# Nanobody changes at the interface with FliL

The target was the flagellar protein FliL from Desulfonispora thiosulfatigenes.

Target sequence: MIFLLPLMLLGASYGYFYGIKGDDQAAAVDIKDIKQYPMDSFTANLADMGQTRYIRTSITLEYLDKKAAEELDIKKHRLNDIIITSLREKTVSDLDSPEKTQKLKNELLSKINSELTKGKLTGLYFNEFIIQ

Starting nanobody, numbered sequentially along the chain: QVQLQESGGGLVQPGGSLRLSCTASESLDNIYVMGWYRQISGKERELVARIKISEGDTDYSDSVKGRFTITRDNTKNTVYLQMNSLKRGDTAVYYCNAVAYEPIGLEAIWGQGTQVTVSS

Modelled complex:
Amino acid sequence: MIFLLPLMLLGASYGYFYGIKGDDQAAAVDIKDIKQYPMDSFTANLADMGQTRYIRTSITLEYLDKKAAEELDIKKHRLNDIIITSLREKTVSDLDSPEKTQKLKNELLSKINSELTKGKLTGLYFNEFIIQ
Amino acid sequence: QVQLQESGGGLVQPGGSLRLSCTASESLDNIYVMGWYRQISGKERELVARIKISEGDTDYSDSVKGRFTITRDNTKNTVYLQMNSLKRGDTAVYYCNAVAYEPIGLEAIWGQGTQVTVSS
Repeated sequence: MIFLLPLMLLGASYGYFYGIKGDDQAAAVDIKDIKQYPMDSFTANLADMGQTRYIRTSITLEYLDKKAAEELDIKKHRLNDIIITSLREKTVSDLDSPEKTQKLKNELLSKINSELTKGKLTGLYFNEFIIQ
Repeated sequence: QVQLQESGGGLVQPGGSLRLSCTASESLDNIYVMGWYRQISGKERELVARIKISEGDTDYSDSVKGRFTITRDNTKNTVYLQMNSLKRGDTAVYYCNAVAYEPIGLEAIWGQGTQVTVSS
């Protein structure tokens, strides 16, 4: 059922409770502290055999600690390579449902977070996700 | 999983001081914020003080501002709560809390609590 999500923006739900366990009422992260880091657009050939298929996507990262953003700036080319390499490993069939798209988000988030040493990302979002 | 070990609670007279310590079982590099909450008998758990580990920003409840000071020592994986000018109303169980990064999302971690009693 569609709610009036514009006012309760999914980001509020996502930032407030994603990944937090335990007594979360008093320890919740303030969603107003969540910051956004837009990446460039990515175009990558997919792994399909027999026919050239590719993806064009645009990614926004979320973080809490400004030191994470500083690392993203320094490591941007490495992170771009991680993203493109990960996309090139996928077939259309690996990406053809919302559930599989969420799996890709989690995979990319985990891989990028493994490169960060000062704070981690709290989210990764596709602003554009087109397979041709 | 990160575990938190609290120490420093006890019995003290009004006007006295105590210092609470909370030591993480791992480096603080993966922790966004640490601090203390307290539960006064018959009330809900409330924030006392917290510190953002990387940035150093602090936040205090109004009831403790000017009397309590939170600090961190990243080399010892420890945060401290210096509690001065203690009042009977500060009597509570004090819980250390940390919000840690996970590869996906965040995890809140709690200590087991330490009793602070302010009594003549």

All structures and binding outcomes described here came from computation, and none was measured in the laboratory.

## CDR3 and the target's loops

In round 1, Tyr101Ser in the binder's CDR3 was predicted to weaken binding greatly. The tyrosine had rested against target loop residues Gly119 and Lys120, whereas the serine variant could not be placed reliably. Serine kept a hydroxyl but lacked the broad ring that probably supported this contact.

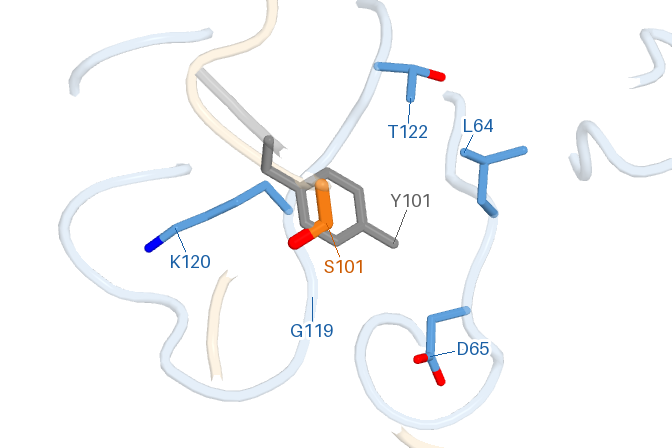
Tyr101Ser overlaid on the earlier pose near target Gly119, Lys120 and Thr122, with the old side chain gray, the new one orange and target residues blue. Throughout, dashed lines are the polar contacts of just the one model drawn; the discussion ignores those that don't recur across predictions.

Round 2 combined Val99Trp/Tyr101His, both in CDR3, and predicted affinity fell. The valine had only grazed target Ala27 and Val29, and the variant's position was uncertain. Tryptophan may have crowded that space, or the smaller, more polar histidine may have covered target Gly119 and Lys120 poorly.

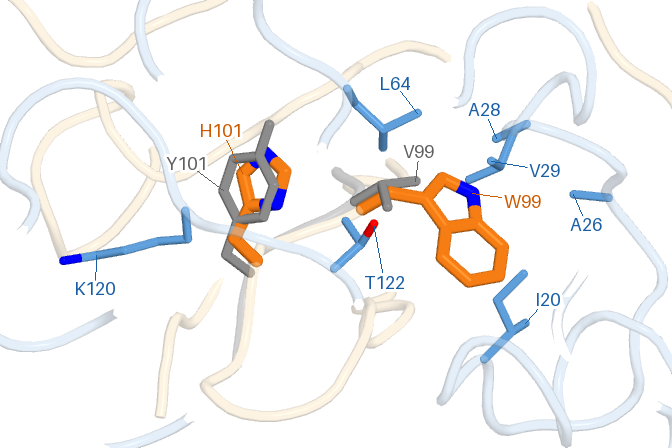
Val99Trp/Tyr101His with target Ala26, Val29, Leu64 and Lys120.

The CDR3 pair Asn97Phe/Leu106Glu, in round 3, was strongly disfavored by the calculation. The asparagine had lain at the edge of target Ala27, and the leucine against target Val29, Leu64 and Thr122. No dependable arrangement emerged. A charge on that largely nonpolar patch was a plausible cost, although the phenylalanine could also have contributed.

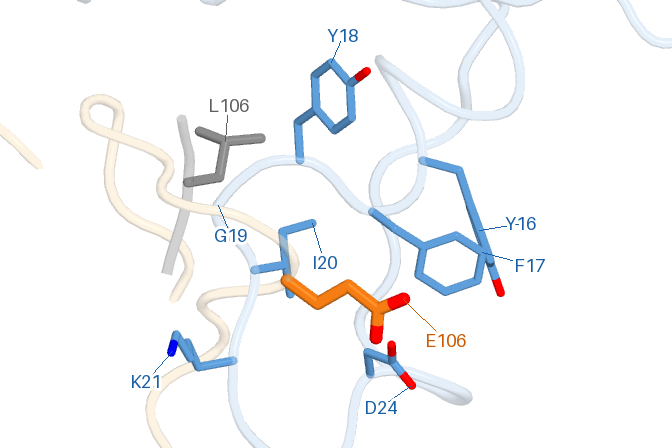
Leu106Glu overlaid on the earlier pose, with target Tyr16, Phe17, Ile20 and Lys21.

## The binder's contacts around target Ala27

Asn97Leu alone, in round 4, left predicted affinity essentially unchanged. A marginal contact with target Ala27 became an equally marginal one with Ala26, the binder shifted, and its framework Trp110 left target Ala27. The starting design remained the incumbent.

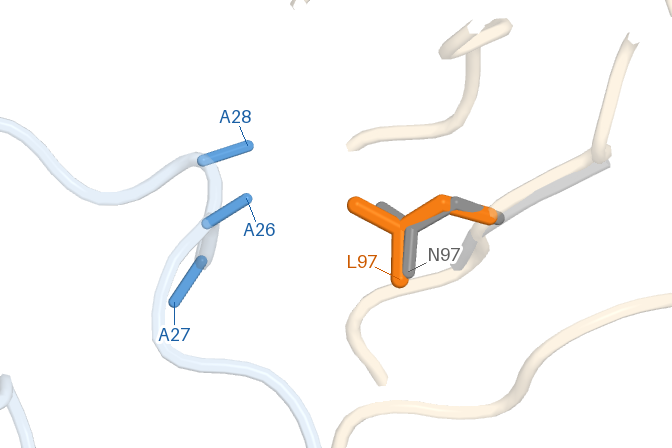
Asn97Leu beside target Ala26, Ala27 and Ala28.

With Val33Arg/Leu106Ile in round 5, predicted affinity rose, and the variant became the incumbent. In CDR1, the valine had made no consistent contact, whereas the longer arginine donated a hydrogen bond to the backbone of target Ala27. The isoleucine retained the leucine's partners and added target Ile20. The binder shifted and lost the salt bridge from its Lys52 to target Asp33. This round could not apportion credit between the changes.

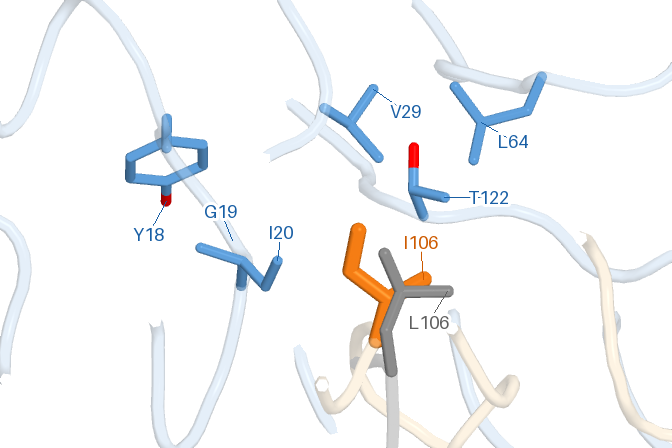
Leu106Ile among target Ile20, Val29, Leu64 and Thr122.

Round 6, Tyr101Asn/Gly105Arg in CDR3, produced a far poorer predicted binder. No trustworthy placement was found to compare with the tyrosine's contact on target Gly119 and Lys120, or the glycine's faint approach to target Leu109 and Thr122. Losing the ring again was a likely cause, though arginine may also have strained a loop suited to glycine.

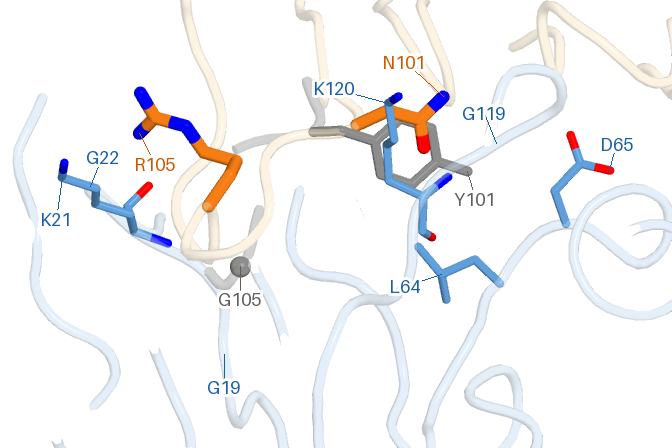
Tyr101Asn/Gly105Arg overlaid on the earlier pose, with target Lys21, Leu64, Gly119 and Lys120.

Ala108Phe, in CDR3, was favored by the calculation in round 7 and was carried forward. The alanine had touched target Ile20, while the phenylalanine spread over target Asp24, Ala27 and Ala28, whose small alanines presumably left room for a ring. Binder framework residues Arg45 and Trp110 both reached target Asp23, the arginine through a salt bridge. These gains apparently outweighed losing binder Tyr37's hydrogen bond to the target Ala26 backbone and binder Ile106's close contact with target Val29.

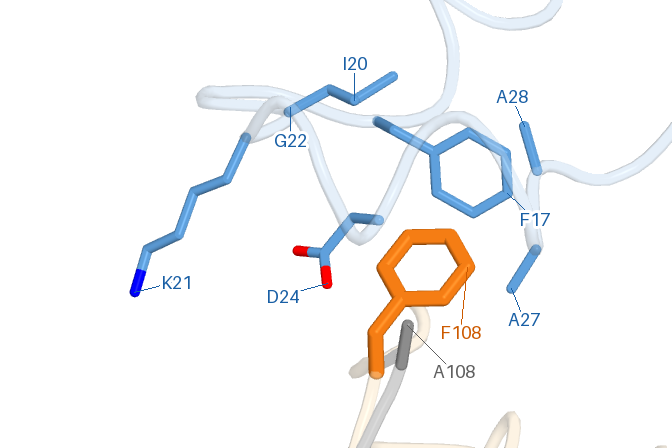
Ala108Phe near target Ile20, Asp24, Ala27 and Ala28.

In round 8, Tyr32Phe/Asn97Leu was inferior to the incumbent by the score. The CDR1 phenylalanine added target Asp33 and Asp65 to the tyrosine's contact with Leu64, while the leucine only skimmed target Ala28. Binder Arg33 traded its backbone bond to target Ala27 for a salt bridge with target Asp33. Binder Arg50 engaged target Ala27 and Asp30, but binder Tyr37 left target Ala26 and Ala27. The new salt bridges evidently did not compensate.

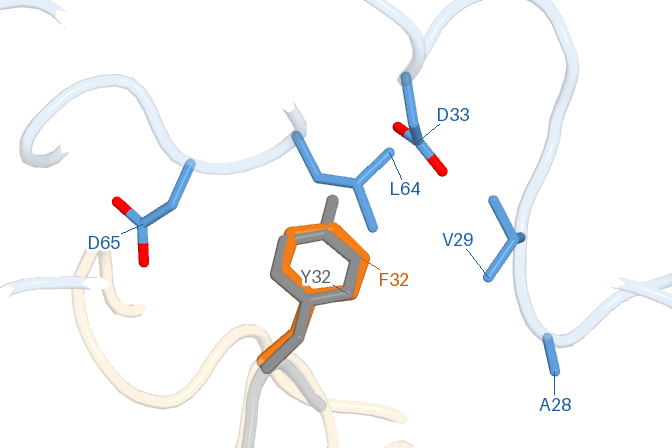
Tyr32Phe with target Asp33, Leu64 and Asp65.

Round 9 tested Asn97Leu by itself on the incumbent, and predicted affinity fell. The leucine sat more firmly against target Ala27 than the asparagine had, but binder Arg33 lost a hydrogen bond to the target Ala28 backbone. Given round 4, leucine offered no advantage in either setting, and the contacts did not clearly explain its cost here.

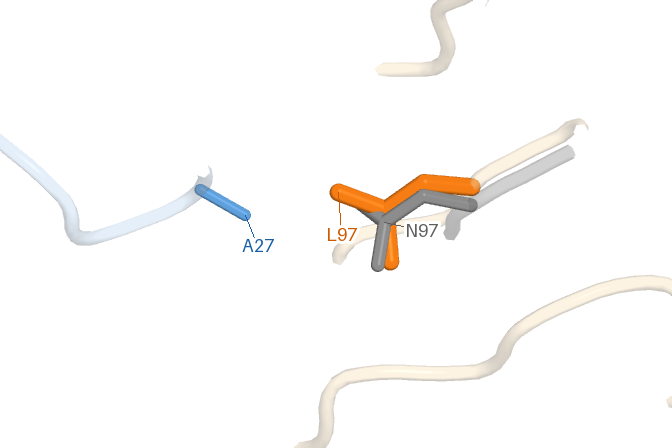
Asn97Leu next to target Ala27.

## CDR2, CDR3 and the surface around target Asp65

Tyr101Leu made a much poorer predicted binder in round 10. The leucine retained target Lys120 but not Gly119. In CDR2, binder Ser54 settled against target Lys67, while binder Glu55 lost its hydrogen bond to the target Lys66 backbone. Together with the serine, histidine and asparagine variants, this suggested that the site needed tyrosine's flat ring and reach, beyond hydrophobicity alone.

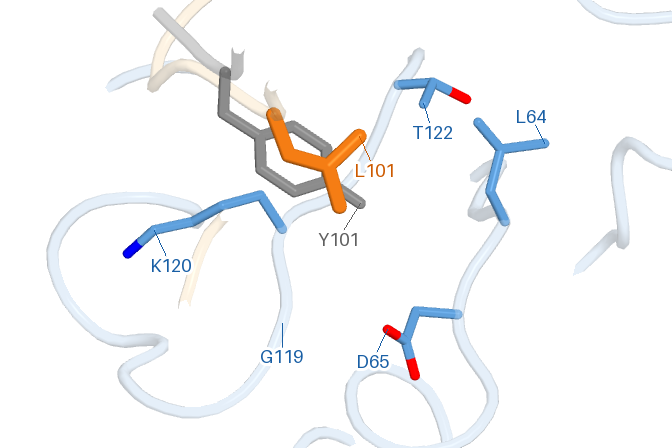
Tyr101Leu with target Asp65, Gly119, Lys120 and Thr122.

In round 11, Ser54Asp/Ile106Asn was far inferior by the score, and the binder's placement was again uncertain. The serine had hydrogen-bonded to target Asp65 and, through its backbone, to target Lys67. The isoleucine had lightly contacted target Val29 and Thr122. Repulsion between the new aspartate and target Asp65, an amide on a nonpolar patch, or both could have been responsible.

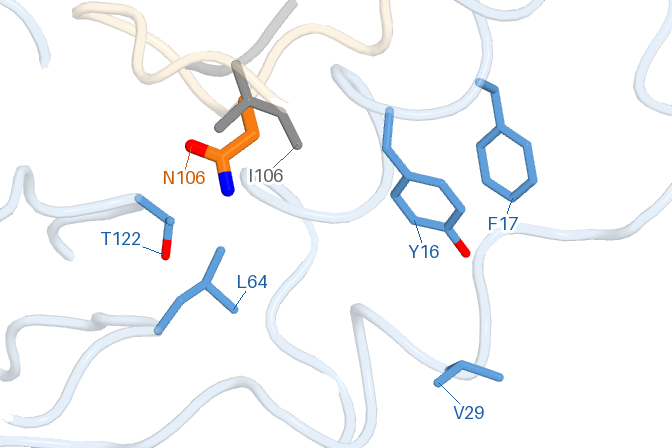
Ile106Asn with target Val29, Leu64 and Thr122.

Phe108Trp, in round 12, was predicted to weaken binding. The tryptophan kept target Asp24, Ala27 and Ala28, added Tyr16, and hydrogen-bonded to the Ala27 backbone, while binder Arg33 lost its bond to target Ala28. The added contacts did not account for the decline, though the larger ring may have fitted less comfortably.

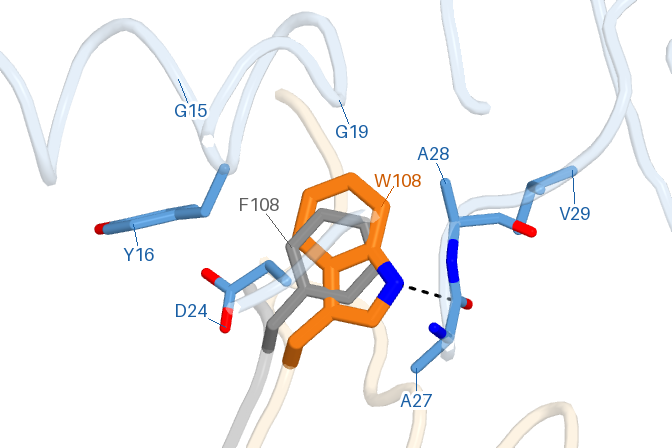
Phe108Trp with target Tyr16, Asp24, Ala27 and Ala28.

Round 13 introduced Ser54Arg, which was superior by the score and became the incumbent. Arginine replaced the serine's hydrogen bond to target Asp65 with a salt bridge, lay along target Lys67 and Lys118, and bonded to the target Thr117 backbone. Binder Tyr101 also gained a hydrogen bond to target Asp65. Length and positive charge seemed to suit this acidic site. Binder Arg33 again lost its bond to target Ala28, so that loss alone was a weak explanation for rounds 9 and 12.

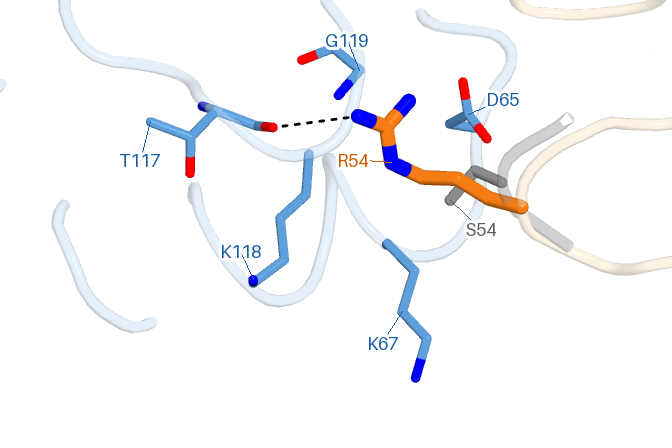
Ser54Arg with target Asp65, Lys67, Thr117 and Lys118.

## CDR1, CDR3 and the target's helices

Predicted affinity fell sharply with Glu102Tyr/Phe108Trp, both in CDR3, in round 14. The glutamate had brushed target Asn113 and Lys120, and the tyrosine brushed only Asn113. The tryptophan gave up target Ile20 and Asp24 for Val29. Binder Tyr32 and Ile106 gained contact with target Asp65 and Val29, respectively, but binder Arg45 and Trp110 both left target Asp23. Round 12 cast suspicion on the tryptophan, without excluding a cost from the tyrosine.

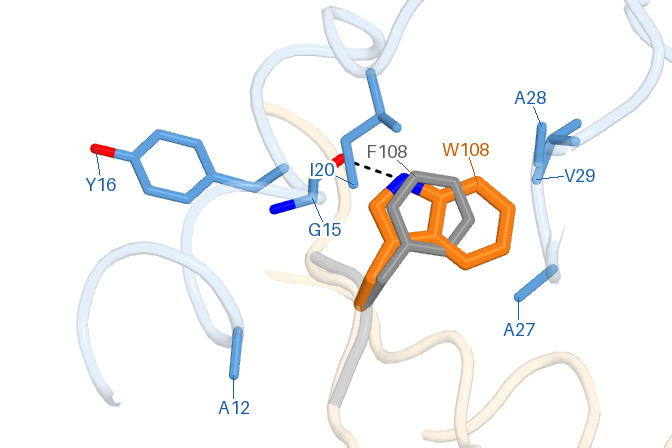
Phe108Trp with target Ile20, Ala27, Ala28 and Val29, the old binder overlaid on the new pose.

The calculation strongly disfavored Arg33Ala in round 15. Alanine could not replace the arginine's hydrogen bond to the target Ala27 backbone and made no lasting contact. Binder Arg45 loosened against target Asp23, and binder Trp110 lost a hydrogen bond to target Asp24, despite new contacts from binder Tyr32 and Phe108. This single change suggested that the arginine helped seat the binder against this helix.

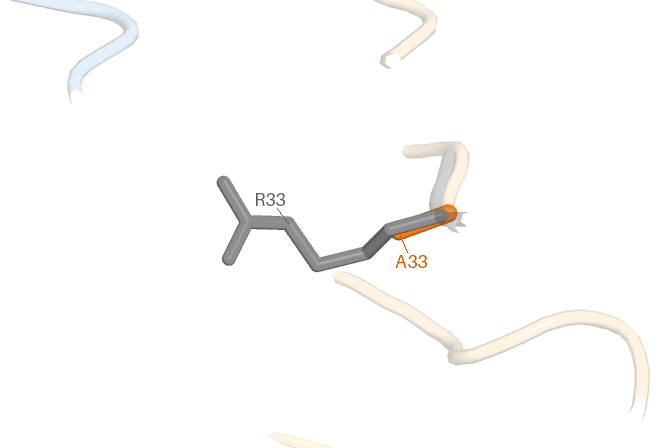
Arg33Ala with the old binder overlaid on the new pose and no target residue near enough to be drawn.

In round 16, Glu102Thr gave a better predicted binder and was kept. Both side chains made only glancing contact with target Asn113 and Lys120, so the contacts did not explain the gain.

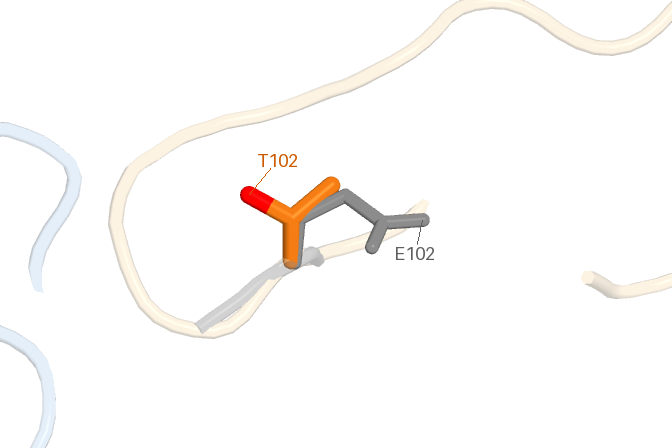
Glu102Thr, with no target residue near enough to be drawn.

## The overall interface

The best design carried Val33Arg/Ser54Arg/Glu102Thr/Leu106Ile/Ala108Phe. It was far superior to the starting nanobody by the score, and its interface was modelled with confidence.

Final sequence: QVQLQESGGGLVQPGGSLRLSCTASESLDNIYRMGWYRQISGKERELVARIKIREGDTDYSDSVKGRFTITRDNTKNTVYLQMNSLKRGDTAVYYCNAVAYTPIGIEFIWGQGTQVTVSS

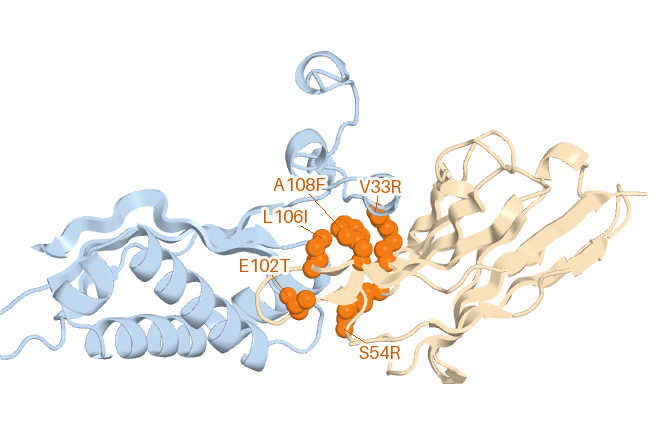
The final complex, with the target pale blue, the binder pale orange and side chains differing from the start as orange spheres.

The predictions favored tyrosine at binder position 101, covering target Gly119, Lys120 and Thr122 and bonding to Asp65. They favored arginine at 54 to pair with target Asp65, arginine at 33 to reach the target Ala27 backbone, and phenylalanine at 108 across target Ile20, Asp24, Ala27 and Ala28. Threonine was preferred to glutamate at 102.

Other binder residues supported the modelled interface but were never changed. Arg45 and Arg50 paired with target Asp23 and Asp30, Tyr37 and Trp110 lay against target Ala27, and Pro103 and Ile104 met the target helix spanning Asn106 to Asn113.

The calculations argued against smaller replacements for binder Tyr101, alanine at 33 and tryptophan at 108, and found no benefit in leucine at 97. Aspartate at 54 and polar residues at 106 also appeared unsuitable, although they were tested only alongside other changes.